Interviewer: The target is an amino acid ABC transporter substrate-binding protein from Aeromonas.

Target sequence: MRGFTIEVLEAVMAQIPCQLTYVERPWKRVLQGVKLGEIDIAMEAFINEERAVYGIFSDAYNPGETGLWLIKDIGTQGQGNSLASWLGQGQRLGVTRGYFYGDELITLLARHSHQVSAVPRESQNYHKLLLGRIDGFLGDRLATHQGLIDAGLGQKVVMADQPVARLPTFFMFSKRSVSPALVTRVNLALAQLRQSGQYGRIWQRYTQTP

Starting minibinder: MSDEDGHPDRRQGFIALMMAIVEDDPEKAEEELRQIVKDGYEKSVVISMLKRINKDNPERAERYIELYKELLKE

Predicted complex (target, then binder):
């Protein structure tokens, strides 16, 4: 079960209510299943025009924040307020091969490509940072937070105050199996979770260092 | 999910393609583009990326878009 997304979806569906059955399939099969009406909901989906033909999207439920992760308390160097300023100071940046950082960042990274190094798994960036081989790395606020905790590094490596990109994700519902009225109810339930503080409590569980 | 980042759409790995195109390494860029085709990324996402990487070089954008379309036919 995937922590943040699953907790949000379950809290939403408890208000409607709907029973949920989870299936695990390769992403391509999930999208095909939504298109054919065999899967009712795909989680963690980006919106695009192709998907809008066969899917109905909720409001964004995951802000999809990408952060610059740095050694705690060493880093007043590179104090620029933006990734562009930080890279302009000559800092070395780690990224993860196969990860999508968004269209805005791709142009910036292209301009600084000889300062950028890619690794196949994010945890290799943790070690490169600790060894001083890079000065920071890009990582998702939720996933990188958990990865650092799992590696025993939650107190040593921190995200810079401002995210460098936001790539919101959505619940995508099948037009073939789900009515627009249900999606409207999902959005109302999401708004209620935010207003009641329940969303914030779920968020803190997945973003706060114990 | 294991020690990979957890968002399926976030695993649309274009960073290596971008670096190969910017560094003018067409052989490596083709290799990365073949992997993108094999991984089954949505056509509109790949084409949009190729246009953005090549904003100041539309001829290069069109060349890689055509290559991508040819690889899709394989």
């Amino acid at each position: 079960m995937r922590g943040f997304t699953i907790e949000v979806l379950e809290a939403v569906m408890a208000q409607i209510p709907c029973q949920l059955t989870y299936v695990e399939r390769p992403w391509k099969r999930v999208l095909q299943g939504v298109k054919l009406g065999e899967i009712d909901i795909a989680m963690e989906a980006f919106i695009n025009e192709e998907r809008a033909v066969y899917g109905i999207f909720s409001d964004a439920y995951n802000p999809g924040e990408t952060g610059l992760w740095l050694i705690k308390d060493i880093g007043t160097q590179g104090q620029g307020n933006s990734l562009a300023s930080w890279l302009g100071q000559g800092q070395r940046l780690g990224v993860t091969r196969g990860y999508f950082y968004g269209d805005e960042l791709i142009t910036l990274l292209a301009r600084h490509s000889h300062q950028v190094s890619a690794v196949p798994r994010e945890s290799q960036n943790y070690h490169k940072l600790l060894l001083g081989r890079i000065d920071g790395f890009l990582g998702d606020r939720l996933a990188t937070h958990q990865g650092l905790i799992d590696a025993g590094l939650g107190q040593k490596v921190v995200m810079a105050d401002q995210p460098v990109a936001r790539l919101p994700t959505f619940f995508m519902f099948s037009k073939r199996s789900v009515s627009p009225a249900l999606v409207t109810r999902v959005n109302l339930a999401l708004a209620q979770l935010r207003q009641s503080g329940q969303y914030g409590r779920i968020w803190q569980r997945y973003t706060q260092t114990p | 999910m294991s020690d990979e980042d957890g968002h399926p759409d976030r695993r649309q790995g274009f960073i290596a393609l971008m670096m190969a195109i910017v560094e003018d390494d067409p052989e490596k860029a083709e290799e990365e583009l073949r992997q993108i085709v094999k991984d089954g990324y949505e056509k509109s996402v790949v084409i949009s990326m190729l246009k953005r990487i090549n904003k100041d070089n539309p001829e290069r954008a069109e060349r890689y878009i055509e290559l991508y379309k040819e690889l899709l036919k394989e």

Designer: Every structure and effect on binding here comes from computation, not experiment.

Interviewer: What does the first trial, Arg10His in the binder's N-terminal loop, do?

Designer: Predicted binding is about unchanged, so the starting design remains the incumbent. Histidine keeps the backbone hydrogen bond with target Phe100 but loses arginine's other contacts, including a salt bridge to target Asp140. New packing against target Phe46 may compensate.

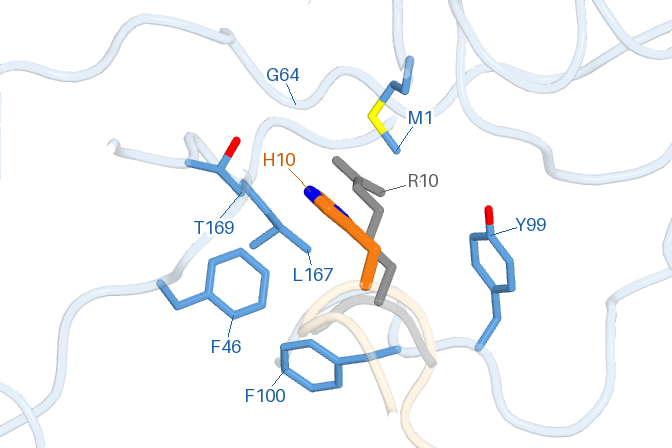
Arg10His, with the old side chain gray, the new one orange and target residues, including Phe46 and Phe100, blue. Throughout, dashed lines are the polar contacts of just the one model drawn; some don't hold up in repeat predictions, and the text doesn't count them.

Interviewer: And Arg11Gly/Lys38Glu, in that loop and helix 2?

Designer: Predicted affinity increases, making this the incumbent. Neither position makes much contact before or after, but binder Ser44 and Arg52 gain backbone hydrogen bonds to target Glu50 and Thr107, respectively. The benefit may be indirect, and this trial cannot separate the swaps.

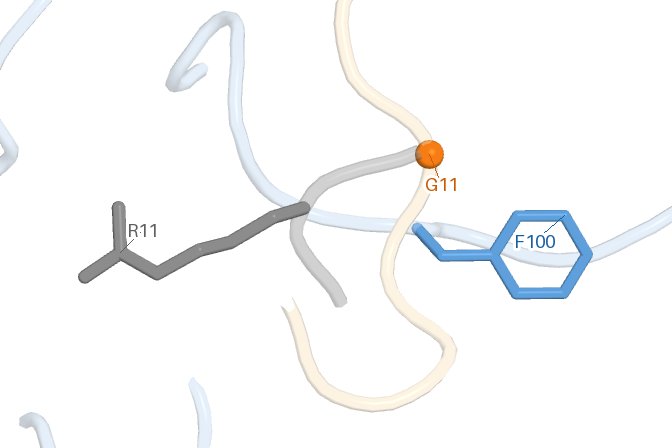
Arg11Gly near target Phe100, with the old binder laid onto the new pose.

Interviewer: What about Asp9Ser, in the same loop?

Designer: Predicted binding is much stronger, and the swap is kept. Aspartate's contacts with target Trp27, Phe46 and Arg51 vanish, and serine only grazes target Gly98. However, binder Met19 now meets target Val116 and Ser117, and binder Val45 meets target Phe100. Releasing the loop may let the helices settle better.

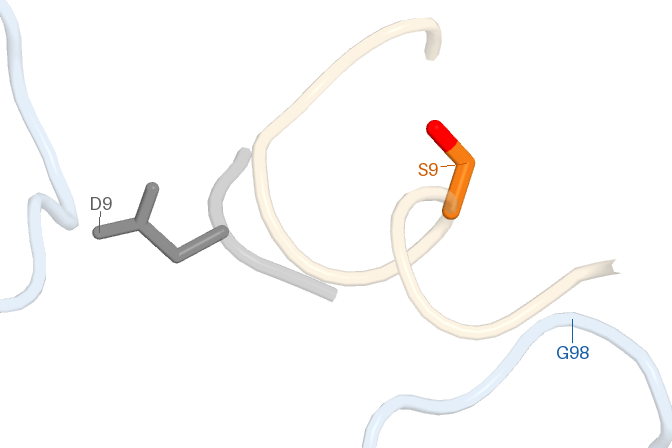
Asp9Ser near target Gly98, with the old binder laid onto the new pose.

Interviewer: How does Ile15Val fare in helix 1?

Designer: It is predicted to bind more weakly. Valine still touches target Tyr101 but no longer reaches target Val95, and the packing just gained by binder Met19 and Val45 disappears. This hydrophobic patch seems to need isoleucine's extra carbon.

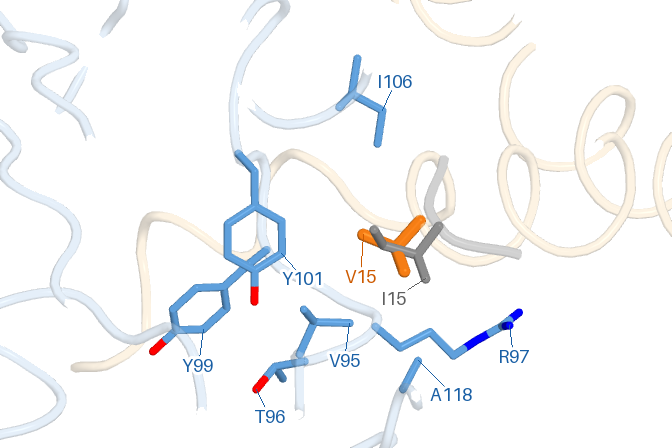
Ile15Val among target Val95, Tyr101 and Ile106.

Interviewer: And Glu42Leu, in the loop before helix 3?

Designer: Predicted affinity decreases sharply. Glutamate lies against target Glu50 and forms a salt bridge with target Arg51, whereas the variant cannot be placed reliably. A greasy side chain may suit this charged patch poorly.

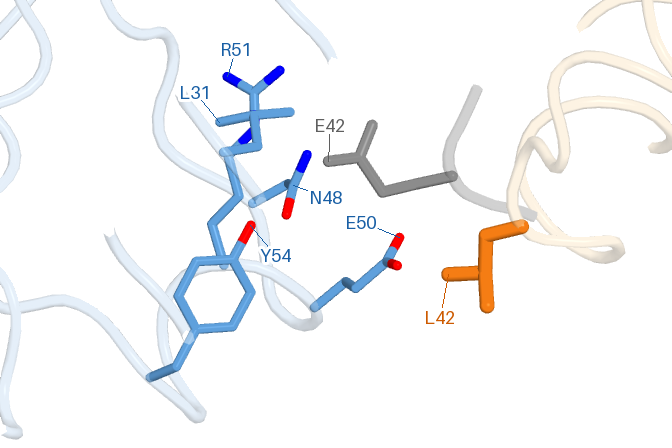
Glu42Leu near target Asn48, Glu50 and Arg51.

Interviewer: What happens with His7Asn/Gly11Arg in the N-terminal loop?

Designer: The pair is inferior by the score. Position 7 trades packing against target Ala45 and Phe46 for a hydrogen bond and packing with target Glu44, while position 11 still only brushes target Gly98. Losing histidine's ring or glycine's flexibility could matter, but neither is isolated.

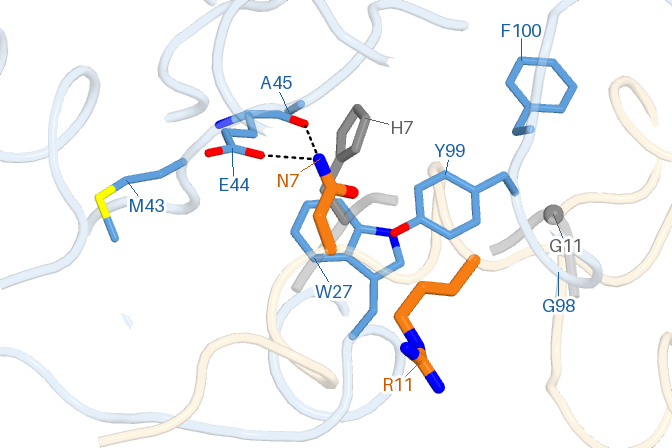
His7Asn/Gly11Arg with target Glu44, Ala45 and Gly98.

Interviewer: And Lys43Arg, in helix 3?

Designer: Predicted affinity holds about level, and the incumbent stays. Both side chains are positive and scarcely reach target Glu50, which may explain the indifference.

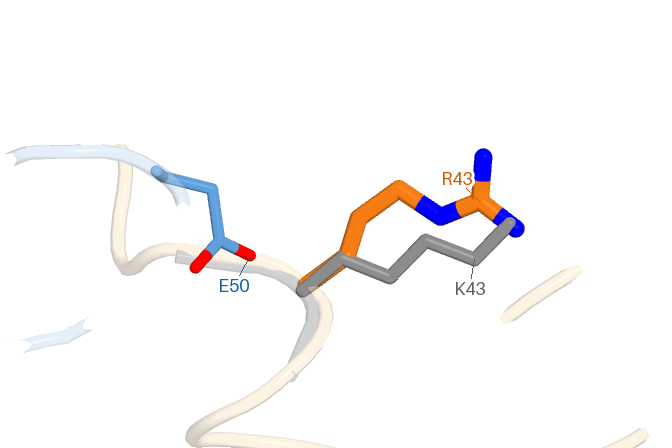
Lys43Arg beside target Glu50.

Interviewer: What does Val22Leu do in helix 1?

Designer: Predicted binding is far weaker. Either residue rests against target Ala110, but with leucine, binder Met19, Arg52 and Ile53 lose their respective contacts with target Ser117, Thr107 and Ile106. Binder Lys28 also approaches the like-charged target Arg97. The longer side chain may wedge the surfaces apart.

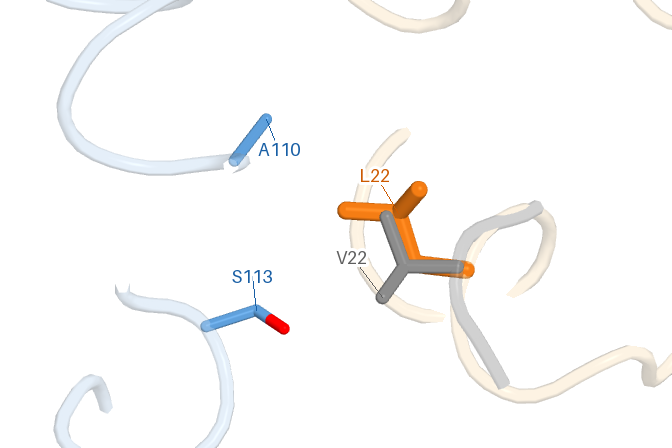
Val22Leu beside target Ala110 and Ser113.

Interviewer: How about Glu42Pro/Arg52Asn, just before and within helix 3?

Designer: The score rates it about equal to the incumbent, which stays. Proline remains against target Glu50 without the salt bridge to target Arg51. Asparagine preserves arginine's contacts with target Asp103 and Thr107 and adds a hydrogen bond to the latter. The bridge therefore seems dispensable here, though the swaps might offset each other.

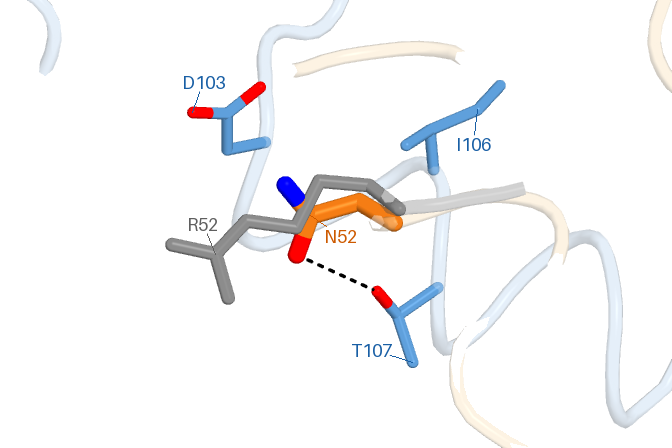
Arg52Asn with target Asp103, Ile106 and Thr107.

Interviewer: And the loop swaps Pro8Gln/Glu42Trp?

Designer: This variant is predicted to bind far more weakly. In the incumbent, Pro8 skims target Gly98 through Phe100 and Glu42 pairs with target Arg51, but the variant has no trustworthy placement to compare. The resemblance to Glu42Leu suggests trouble with hydrophobic bulk at 42, although Pro8Gln may contribute.

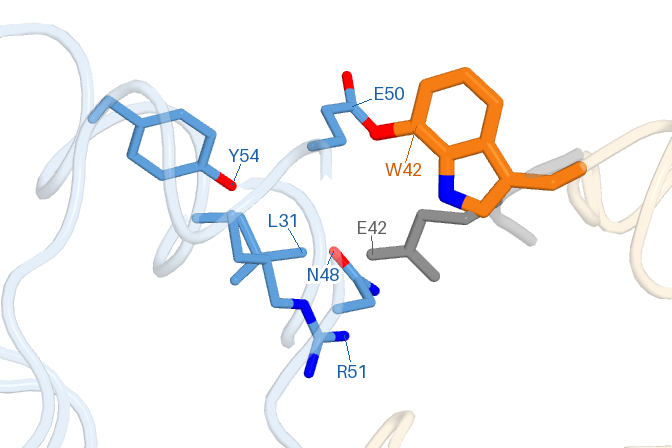
Glu42Trp near target Asn48, Glu50 and Arg51.

Interviewer: What about Pro8Lys/Ile53Leu, in the N-terminal loop and helix 3?

Designer: It is far inferior by the score. Lysine finds no lasting partner, while leucine touches target Ile106 as isoleucine does. The binder shifts, and its Met19 and Val45 lose their packing. Either a changed loop or a different shape at 53 could be responsible.

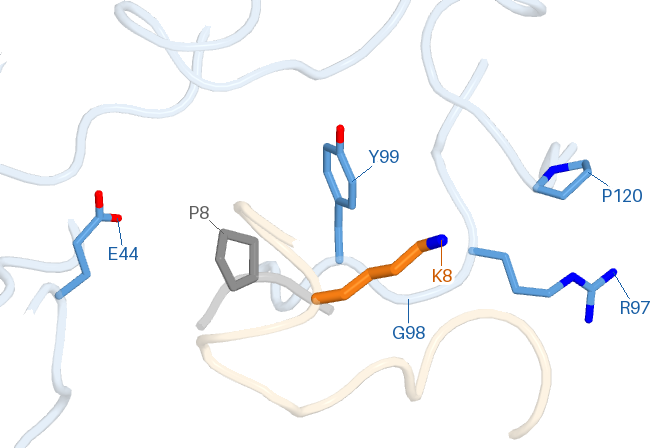
Pro8Lys with target Glu44, Arg97, Gly98 and Tyr99.

Interviewer: And Glu4Asp, near the binder's N-terminus?

Designer: Predicted binding hardly moves, so the swap is not kept. Glutamate has no stable contact, whereas aspartate touches target Arg2, and binder Ser9 reaches target Phe46. These loop contacts apparently add little.

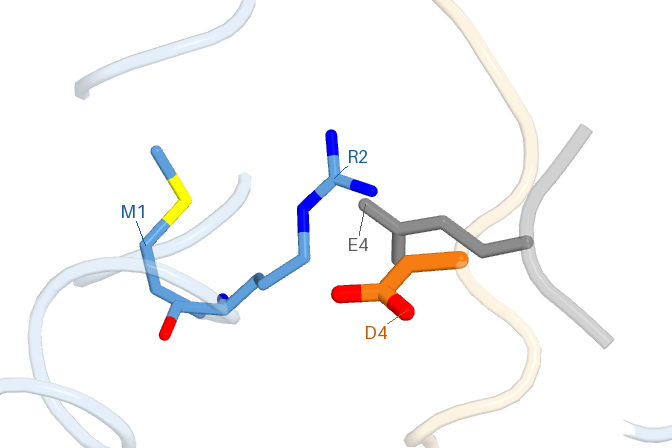
Glu4Asp near target Met1 and Arg2.

Interviewer: How does Met49Gln fare in helix 3?

Designer: It is predicted to bind more tightly and becomes the incumbent. Glutamine retains methionine's packing against target Phe100 and Ile106 and turns a simple contact with target Asp103 into a hydrogen bond. A long side chain with an amide tip plausibly suits this border between hydrophobic and acidic surface.

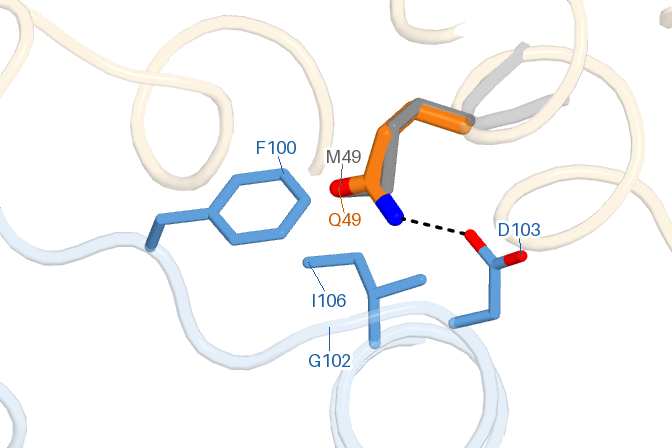
Met49Gln among target Phe100, Asp103 and Ile106.

Interviewer: What does Met18Val/Val22Ile do in helix 1?

Designer: Predicted affinity decreases greatly. The incumbent's Met18 spans target Ile106, Leu109 and Ala110, and its Val22 also meets that alanine. The variant yields no dependable complex. Lost reach at 18 or added bulk at 22 could explain it.

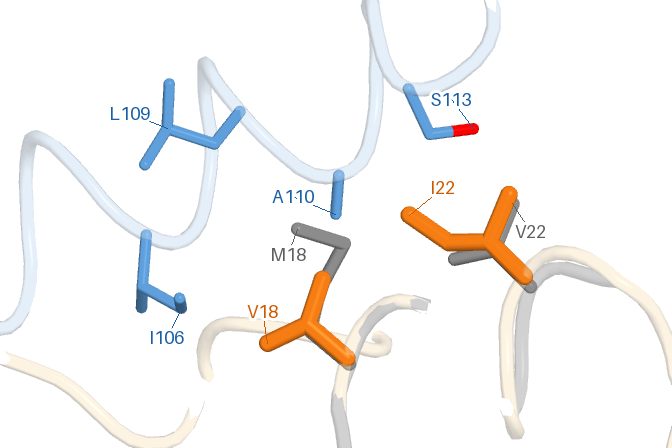
Met18Val/Val22Ile near target Ile106, Leu109 and Ala110, with the variant laid onto the earlier design's pose.

Interviewer: And Lys55Asp, in the loop after helix 3?

Designer: Predicted affinity is essentially the same, and the incumbent stands. Both residues touch target Thr107, and aspartate turns a like-charge encounter with target Arg111 into a salt bridge. But binder Asp56 loses its own bridge to that arginine, so the changes may cancel.

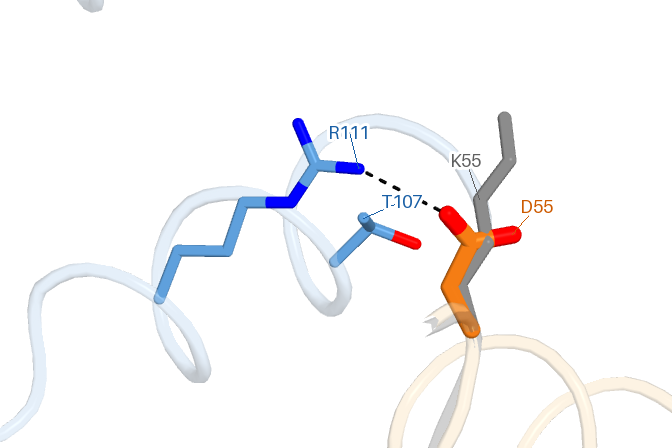
Lys55Asp beside target Thr107 and Arg111.

Interviewer: Which design is best overall?

Designer: Asp9Ser/Arg11Gly/Lys38Glu/Met49Gln, with a confidently modelled interface and far stronger predicted binding than the start.

Final sequence: MSDEDGHPSRGQGFIALMMAIVEDDPEKAEEELRQIVEDGYEKSVVISQLKRINKDNPERAERYIELYKELLKE

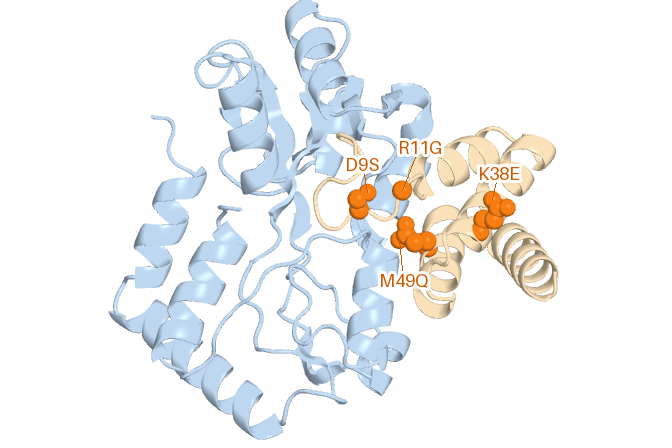
The final complex, with the target pale blue, the binder pale orange and side chains that differ from the start as orange spheres.

Interviewer: What does this target want from a binder?

Designer: The predictions favor a closely fitted hydrophobic face on helix 1: binder Phe14 on target Phe100, Ile15 on target Val95 and Tyr101, Met18 on target Ile106 and Leu109, Met19 on target Val116, and a compact Val22 on target Ala110. On helix 3, they favor hydrophobic Val45 and Ile53, with Gln49 packing against target Phe100 and Ile106 and hydrogen bonding to target Asp103. Glutamate suits binder position 42 beside target Arg51, and serine is preferred to aspartate at binder position 9. The predictions argue against shortening binder Ile15, enlarging Val22, or placing a large hydrophobic side chain at 42.